Researcher: How does a nanobody grip a surface where greasy side chains sit right beside acidic ones? That is the problem at this largely helical site on a DprA winged helix domain-containing protein from an Acidobacteriota bacterium.

The target sequence, possibly a single domain: MRLALTPETGAESPGAQTASLFQEPSLSPHEKKIYKVLKADEAMHLDEIIEKLELELSSSEIFAAMFELELAGKVKQRPGKNFVRSFSLTCF

The starting nanobody: EVQLVESGGGLVQAGGSLGLSCSASGLTFSDYNNGWYRQAPGKQREFVARILTDGSINYADTVKGRFTISRDNAKNTVYLQMNSLKPEDTAVYYCSSLDYDFNKYWGQGTLVTVSS

Predicted structure:
């Protein structure tokens, strides 16, 4: 039996699970750069994220894009200003 | 103590205009990224507009050409001028500020209702 949907979390369950073919993330170019730098299984400290992107993006641009990723549920903040790609709960 | 206070929400007819304001105490807007977000009933909160510390401005595609964000540093106030309003612009609008240590600040929101 599949686990019931949790409507308060905004869970994406378009009749299938993970990465439904009709669920395309609409990431801005800056958000894509950040998402690509992050890892799904390891948190990365804010300072390292800034350092890896400082030749391409200002800190202000990095923070704006990280904020959007966090609001969209694609990035999660861990303790100590550490960030990881949201490890999808839609994969069962 | 940081406080963001939105004002200017209300009921407006489609095609009309409305100006929102966000005043801050406890922080200086020119030092931070500032933005407007909105949440319609039954939907996720979505980005509307932002102004970065260097003055760069971004808009969501759904509002480009109709909405204008601006910042008045002397009044420590961020504005959102909304023109050519549509019923789908109906939402609670939130002011946000993001400092250089990634601390996030939100106002309580102001309701904008656009009737057809």
């Amino acid at each position: 039996m599949r686990l019931a949907l949790t409507p308060e979390t905004g869970a994406e369950s378009p009749g299938a699970q993970t990465a439904s073919l009709f669920q395309e993330p609409s990431l801005s170019p800056h958000e894509k750069k950040i998402y690509k730098v992050l890892k799904a299984d390891e948190a990365m400290h804010l300072d390292e994220i800034i350092e890896k992107l400082e030749l391409e993006l200002s800190s202000s641009e990095i923070f704006a894009a990280m904020f959007e990723l966090e609001l969209a549920g694609k990035v999660k903040q861990r303790p100590g200003k550490n960030f990881v790609r949201s490890f999808s709960l839609t994969c069962f | 103590e940081v406080q963001l206070v939105e004002s200017g929400g209300g009921l407006v007819q489609a095609g009309g205009s409305l100006g929102l304001s966000c005043s801050a105490s406890g922080l200086t807007f020119s030092d931070y990224n500032n933005g407007w977000y909105r949440q319609a009933p039954g939907k996720q909160r979505e980005f509307v507009a932002r102004i970065l510390t260097d003055g760069s401005i971004n808009y969501a595609d759904t509002v480009k050409g109709r909405f204008t964000i601006s910042r008045d540093n002397a009044k420590n106030t961020v504005y959102l001028q909304m023109n050519s309003l549509k019923p789908e612009d109906t939402a609670v609008y939130y002011c946000s500020s993001l400092d250089y240590d990634f601390n996030k600040y939100w106002g309580q929101g102001t309701l904008v209702t656009v009737s057809s």

Modeller: It has to cover the nonpolar groups without leaving buried charges unpaired. All structures and binding outcomes here are computed, not measured. Numbering runs sequentially along each chain, without an antibody scheme, and each round changes the parent sequence, meaning the best nanobody so far.

Researcher: In the nanobody's CDR2, L52 rests against target E61 and T53 hydrogen-bonds to target S60. Would L52E with T53S be expected to raise or lower binding?

Modeller: Lower it, most likely. The variant has no reliable placement on the target. A glutamate beside target E61 could be repelled, although losing the leucine's shape or the threonine's methyl group may also matter.

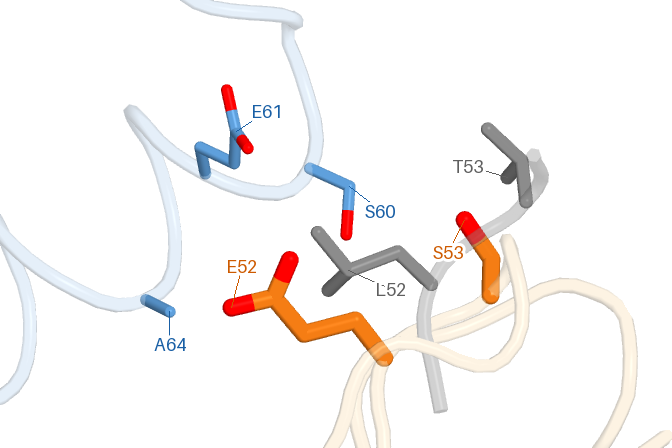
L52E and T53S near target S60, E61 and A64, with old side chains gray, new ones orange and target residues blue. The close-ups each come from a single predicted structure, whose polar contacts are dashed; a bond that most other predictions lack is treated as absent in the text.

Researcher: N33 in CDR1 hydrogen-bonds to target S60, including its backbone, while Y100 in CDR3 grazes target F63. Does the N33F, Y100S variant bind less well than the parent sequence?

Modeller: No, it is predicted to bind about as well, so the parent sequence stays. The nanobody shifts: F33 lies against target A64 and F67, S100 brushes target L46 and F63, and nanobody S96 meets target F67. New nonpolar contact may offset the lost hydrogen bonds.

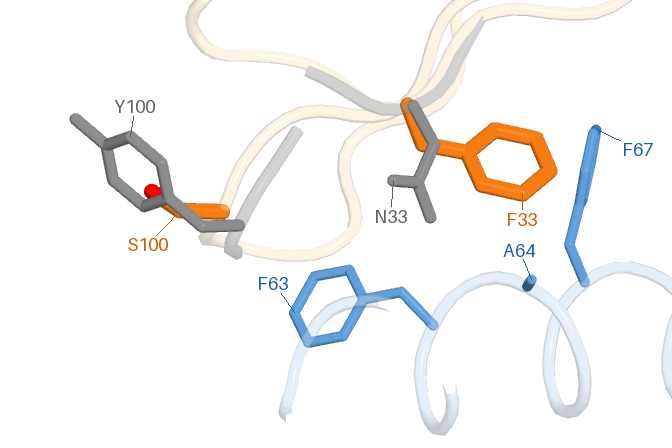
N33F and Y100S with target F63, A64 and F67, the old binder laid onto the new pose.

Researcher: How should Y100S with N103Y rank against the parent sequence? The old residues only skim target F63 and K81, respectively.

Modeller: Far below it in predicted binding, with no dependable pose. Such faint contacts don't explain the drop. Y100S was tolerated alongside N33F, which casts suspicion on the bulky new tyrosine without isolating it.

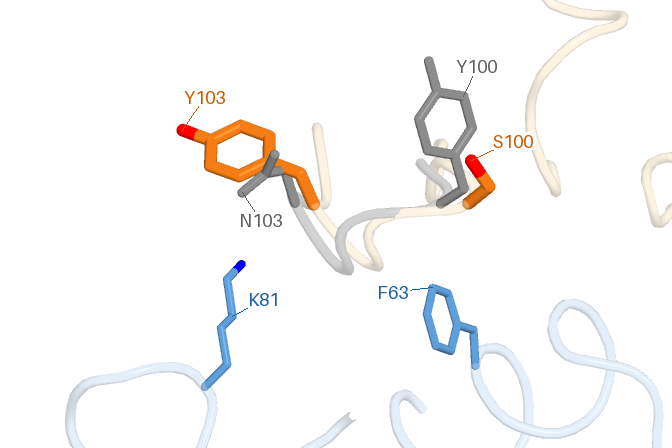
Y100S and N103Y overlaid on the earlier pose, with target F63 and K81.

Researcher: Would L52F with T53S raise or lower binding? Again, the leucine contacts target E61 and the threonine bonds to target S60.

Modeller: Lower it sharply, the prediction says, and the variant finds no settled position. A rigid ring may fit poorly where leucine sits, but both CDR2 variants share T53S, which could also be responsible.

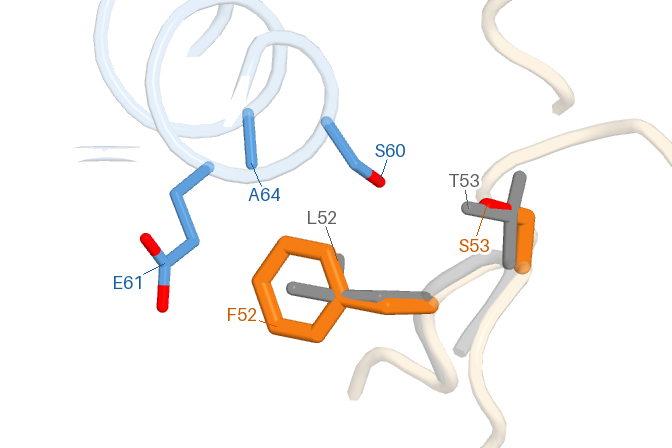
L52F and T53S overlaid on the earlier pose, with target S60, E61 and A64.

Researcher: In CDR3, L98 lies against target F63 and F67, and Y100 just reaches F63. Does the L98I, Y100H variant bind less well than the parent sequence?

Modeller: No, it is predicted to bind far better, and both changes carry forward. I98 keeps the same aromatic partners, H100 remains peripheral, and nanobody S96 gains contact with target F67. Isoleucine branches nearer the backbone and histidine is smaller than tyrosine, so either might help the loop settle against the rings.

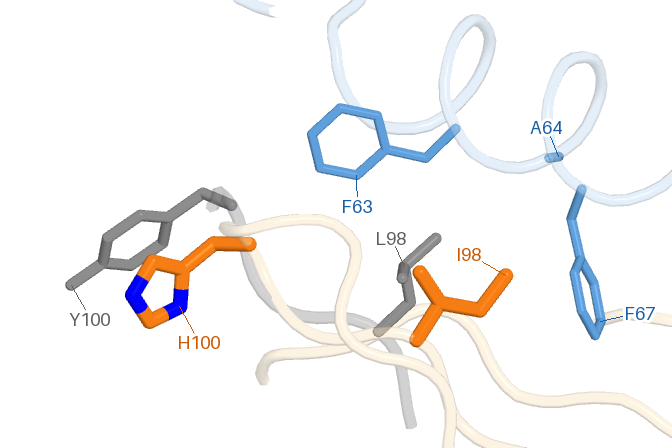
L98I and Y100H beside target F63, A64 and F67.

Researcher: D101 makes a backbone hydrogen bond to target K81, and F102 nestles among target F63, M66, F67 and F83. Where should D101Y with F102W rank against the new parent sequence?

Modeller: Far below it, as modelled. Y101 keeps the backbone bond, and W102 adds target L46 to the old partners. Elsewhere, though, S96 loses target F67, I98 loses target F63, and K104 loses its bond to target Q77. The added bulk may pry neighbouring residues away.

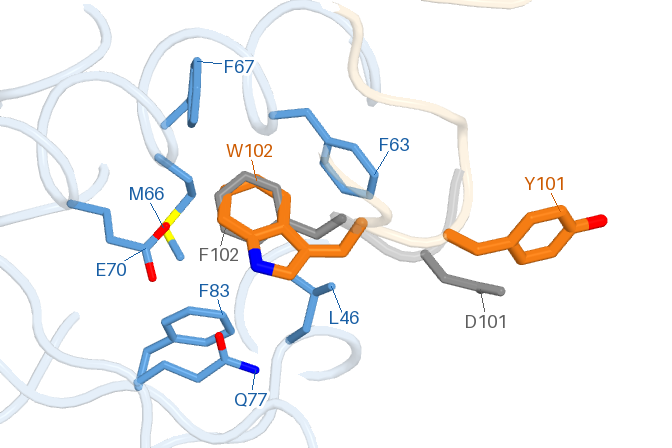
D101Y and F102W with target L46, F63, M66, F67, E70, Q77 and F83.

Researcher: H100 grazes target F63. K104, also in CDR3, leans on target F67 and E70, forming a salt bridge with E70 and a hydrogen bond to target Q77. Would H100I with K104Y raise or lower binding?

Modeller: Lower it, by the prediction. I100 stays marginal. Y104 keeps the packing and hydrogen-bonds to target E70, but the salt bridge and the link to target Q77 disappear. Losing the positive charge is a plausible cause, though H100I may contribute.

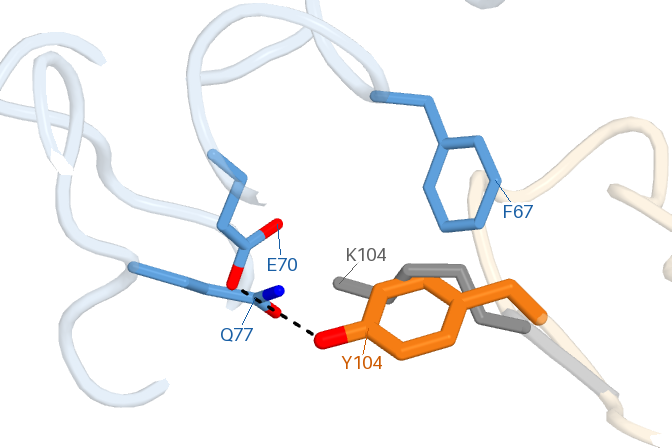
K104Y beside target F67, E70 and Q77.

Researcher: N33 bonds to target S60, while R50 in CDR2 lies across target A64 and E68 and pairs with the latter's charge. Does the N33D, R50Q variant bind less well?

Modeller: Yes, far less well in the prediction, and no clear binding arrangement emerges. Adding a negative charge while removing a positive one probably suits this acidic surface poorly.

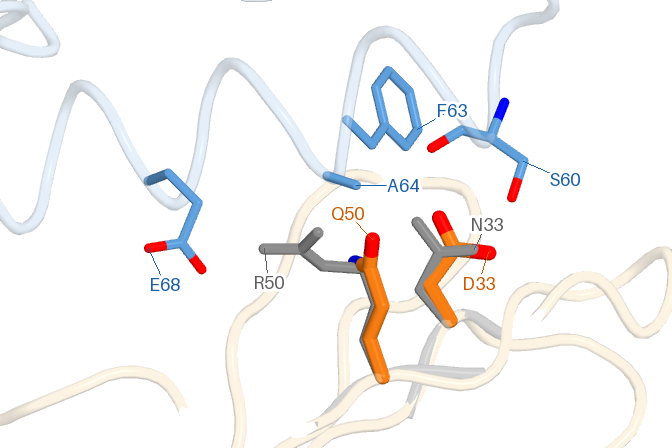
N33D and R50Q overlaid on the earlier pose, with target S60, F63, A64 and E68.

Researcher: How should K104R alone rank? It replaces the lysine that engages target F67, E70 and Q77.

Modeller: Far below the parent sequence in computed binding, without a trustworthy pose. The charge is preserved, so the contacts offer no clear explanation. Arginine's broader tip may be hard to accommodate in this particular sequence.

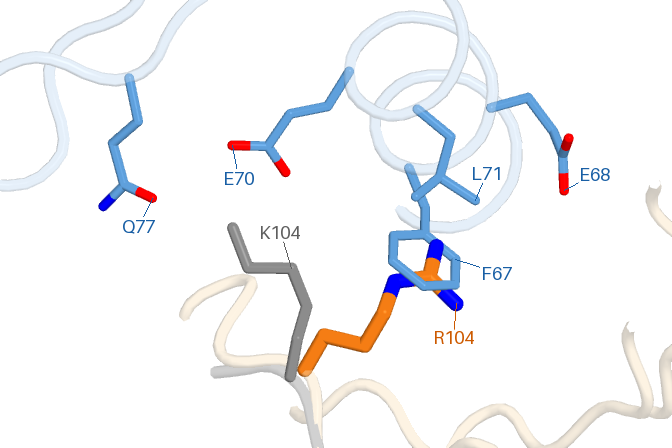
K104R overlaid on the earlier pose, with target F67, E68, E70, L71 and Q77.

Researcher: Would N33V together with K104R raise or lower binding? N33 hydrogen-bonds to target S60, and K104 has those same partners.

Modeller: Raise it, the prediction suggests, and this becomes the parent sequence. V33 rests on target S60 without hydrogen bonds, and nanobody T53 loses its bond to that serine too. R104 contacts target F67, bridges to E70 and bonds to Q77. Since K104R alone fares badly, valine makes the difference when arginine is present, perhaps by letting the nanobody sit differently. Whether it would help alone is unknown.

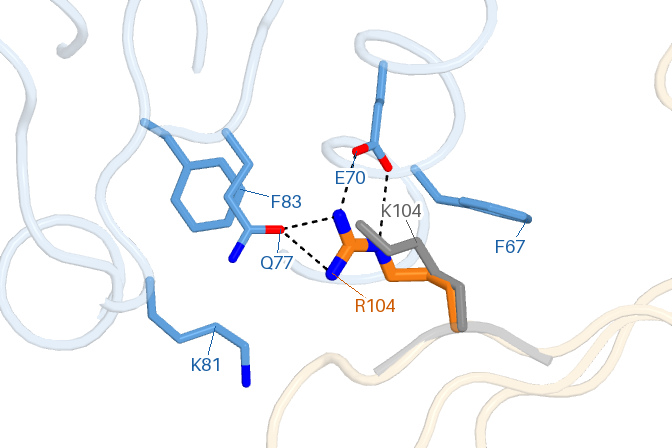
K104R with target F67, E70, Q77, K81 and F83.

Researcher: R50 and R104 now form salt bridges with target E68 and E70, respectively. Where should R50H with R104H rank?

Modeller: Far below the parent sequence, as predicted. H50 scarcely reaches target A64, while H104 retains target F67 and hydrogen-bonds to E70. Nanobody T53 gains contact with target S60, but S96 loses target F67. Histidine is shorter and mostly neutral, so the vanished salt bridges are the likely cost.

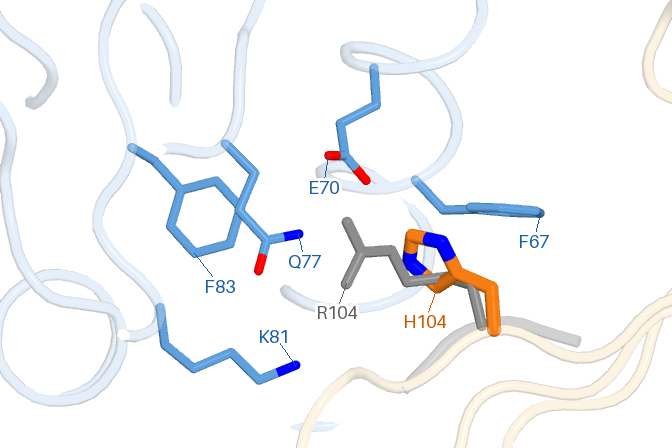
R104H with target F67, E70, Q77, K81 and F83.

Researcher: R50 pairs with target E68, and N103 now hydrogen-bonds to target K81. Does the R50K, N103R variant bind less well?

Modeller: Yes, it is expected to bind far less well, and its placement is uncertain. Lysine may not reproduce arginine's reach and bonding geometry, or R103 may be repelled by target K81. This round cannot separate those explanations.

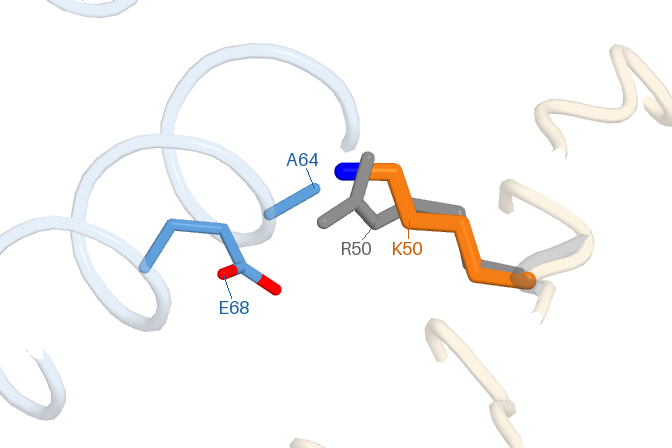
R50K overlaid on the earlier pose, with target A64 and E68.

Researcher: In CDR3, S96 touches target F67, and I98 touches target F63 and F67. Would S96R with I98K raise or lower binding?

Modeller: Lower it greatly, according to the prediction, which yields no convincing complex. Long, charged side chains probably crowd the aromatic patch and are costly to strip of water, even with glutamates nearby.

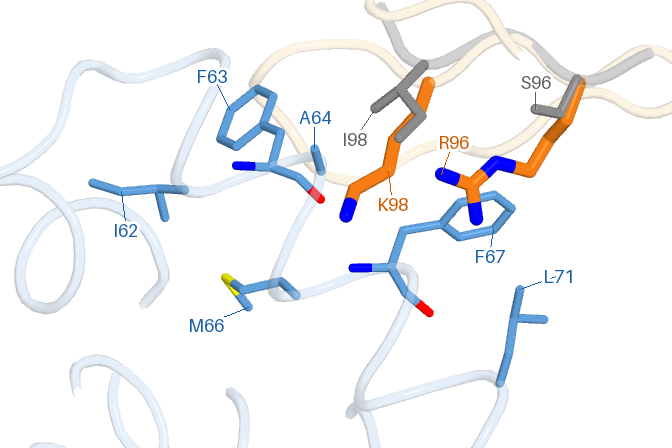
S96R and I98K overlaid on the earlier pose, with target I62, F63, A64, M66, F67 and L71.

Researcher: I98 covers those same rings, while its neighbour D99 only brushes target F63. Does the I98A, D99N variant bind less well?

Modeller: Yes, far less well as modelled, with its position unresolved. Alanine is probably too small to cover the rings, though removing the aspartate's charge could also alter the loop.

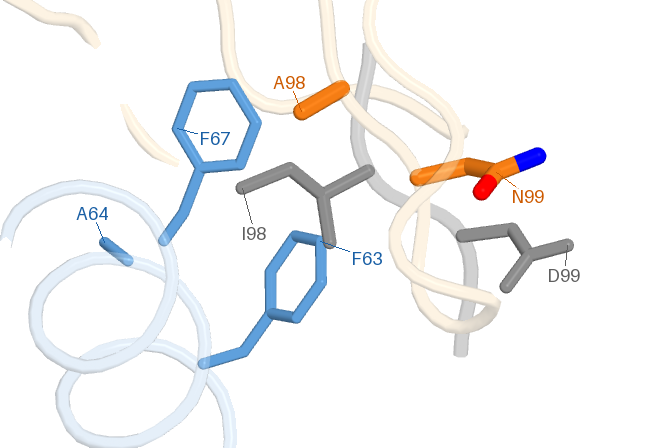
I98A and D99N beside target F63, A64 and F67.

Researcher: How should R50V with H100I rank? R50 spans target A64 and E68, and H100 lightly touches target F63.

Modeller: Far below the parent sequence in predicted binding, and the new contacts cannot be assigned reliably. Valine cannot form a salt bridge with target E68, which fits the drop. However, H100I also appears in an earlier weaker variant and may share the blame.

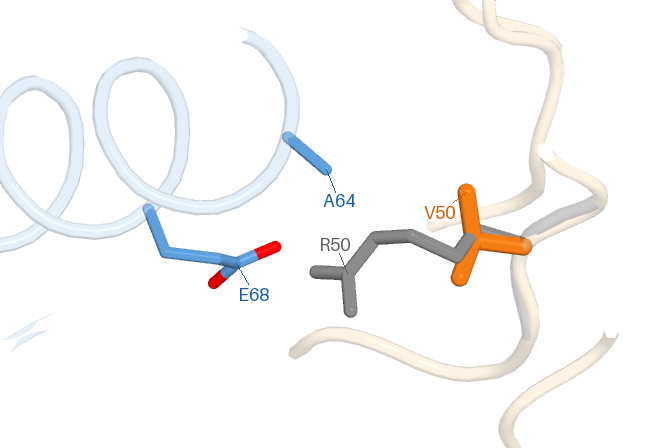
R50V overlaid on the earlier pose, with target A64 and E68.

Researcher: Would R50Q with I98L raise or lower binding? That replaces the partner of target E68 and restores the original leucine against target F63 and F67.

Modeller: Lower it substantially, the prediction says, leaving no well-defined pose. Glutamine lacks arginine's charge and reach, and the leucine may undo part of the earlier gain.

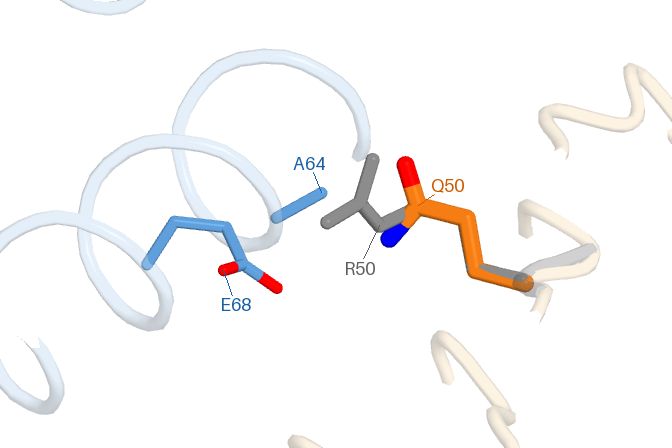
R50Q overlaid on the earlier pose, with target A64 and E68.

Researcher: Y32 in CDR1 makes no persistent contact with the target. Does the Y32S variant bind less well than the parent sequence?

Modeller: No, it is predicted to bind better, and the change is kept. S32 has no lasting target contact either, but nanobody T53 now rests against target S60 and regains its hydrogen bond. The effect seems indirect: removing the ring may let CDR1 and CDR2 settle differently.

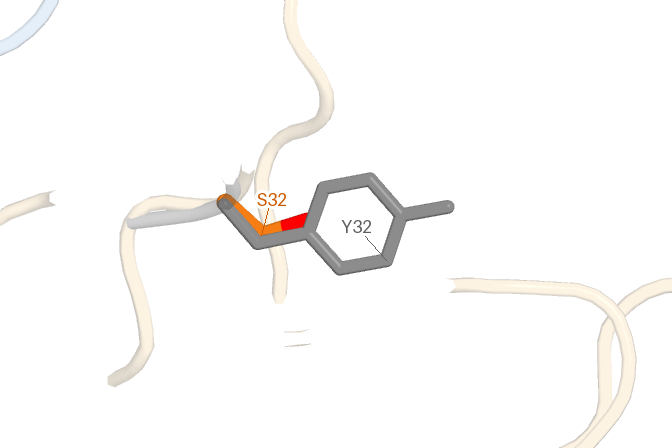
Y32S, with no target residue close enough to be drawn.

Researcher: Which design comes out best overall?

Modeller: The one carrying Y32S, N33V, L98I, Y100H and K104R. It is predicted to bind far better than the start, with a confidently modelled interface.

Its sequence: EVQLVESGGGLVQAGGSLGLSCSASGLTFSDSVNGWYRQAPGKQREFVARILTDGSINYADTVKGRFTISRDNAKNTVYLQMNSLKPEDTAVYYCSSIDHDFNRYWGQGTLVTVSS

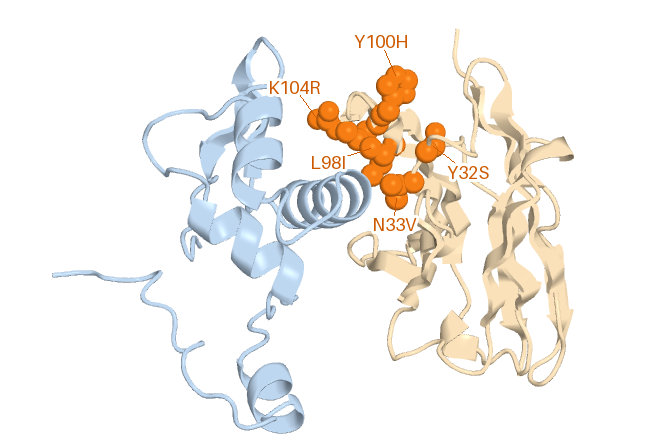
The whole final complex, with the target pale blue, the binder pale orange and side chains that differ from the start as orange spheres.

Researcher: So what does this target want from a binder?

Modeller: The predictions favor a snug nonpolar centre flanked by well-placed positive charges. Nanobody I98 and F102 cover target F63 and F67, with F102 also reaching target M66 and F83, and small S96 tucked alongside. Framework aromatics Y37 and W106 cover target F67 and L71, though neither is varied here.

For the charges, they favor arginine at nanobody position 50, facing target E68. Every replacement fares far worse, although each comes with another change. Position 104 suits a positive side chain facing target E70, with arginine favored only alongside V33. At the rim, the preferred design has a small residue at 32, V33 and T53 against target S60, L52 against target E61, and N103 and the backbone of D101 bonding to target K81.

The predictions argue against charging or shrinking position 98, enlarging 101 and 102 together, adding acids near the target's glutamates, and giving up the salt bridges. Most of that evidence comes from paired changes, so even a conservative swap is best judged in the sequence that will carry it.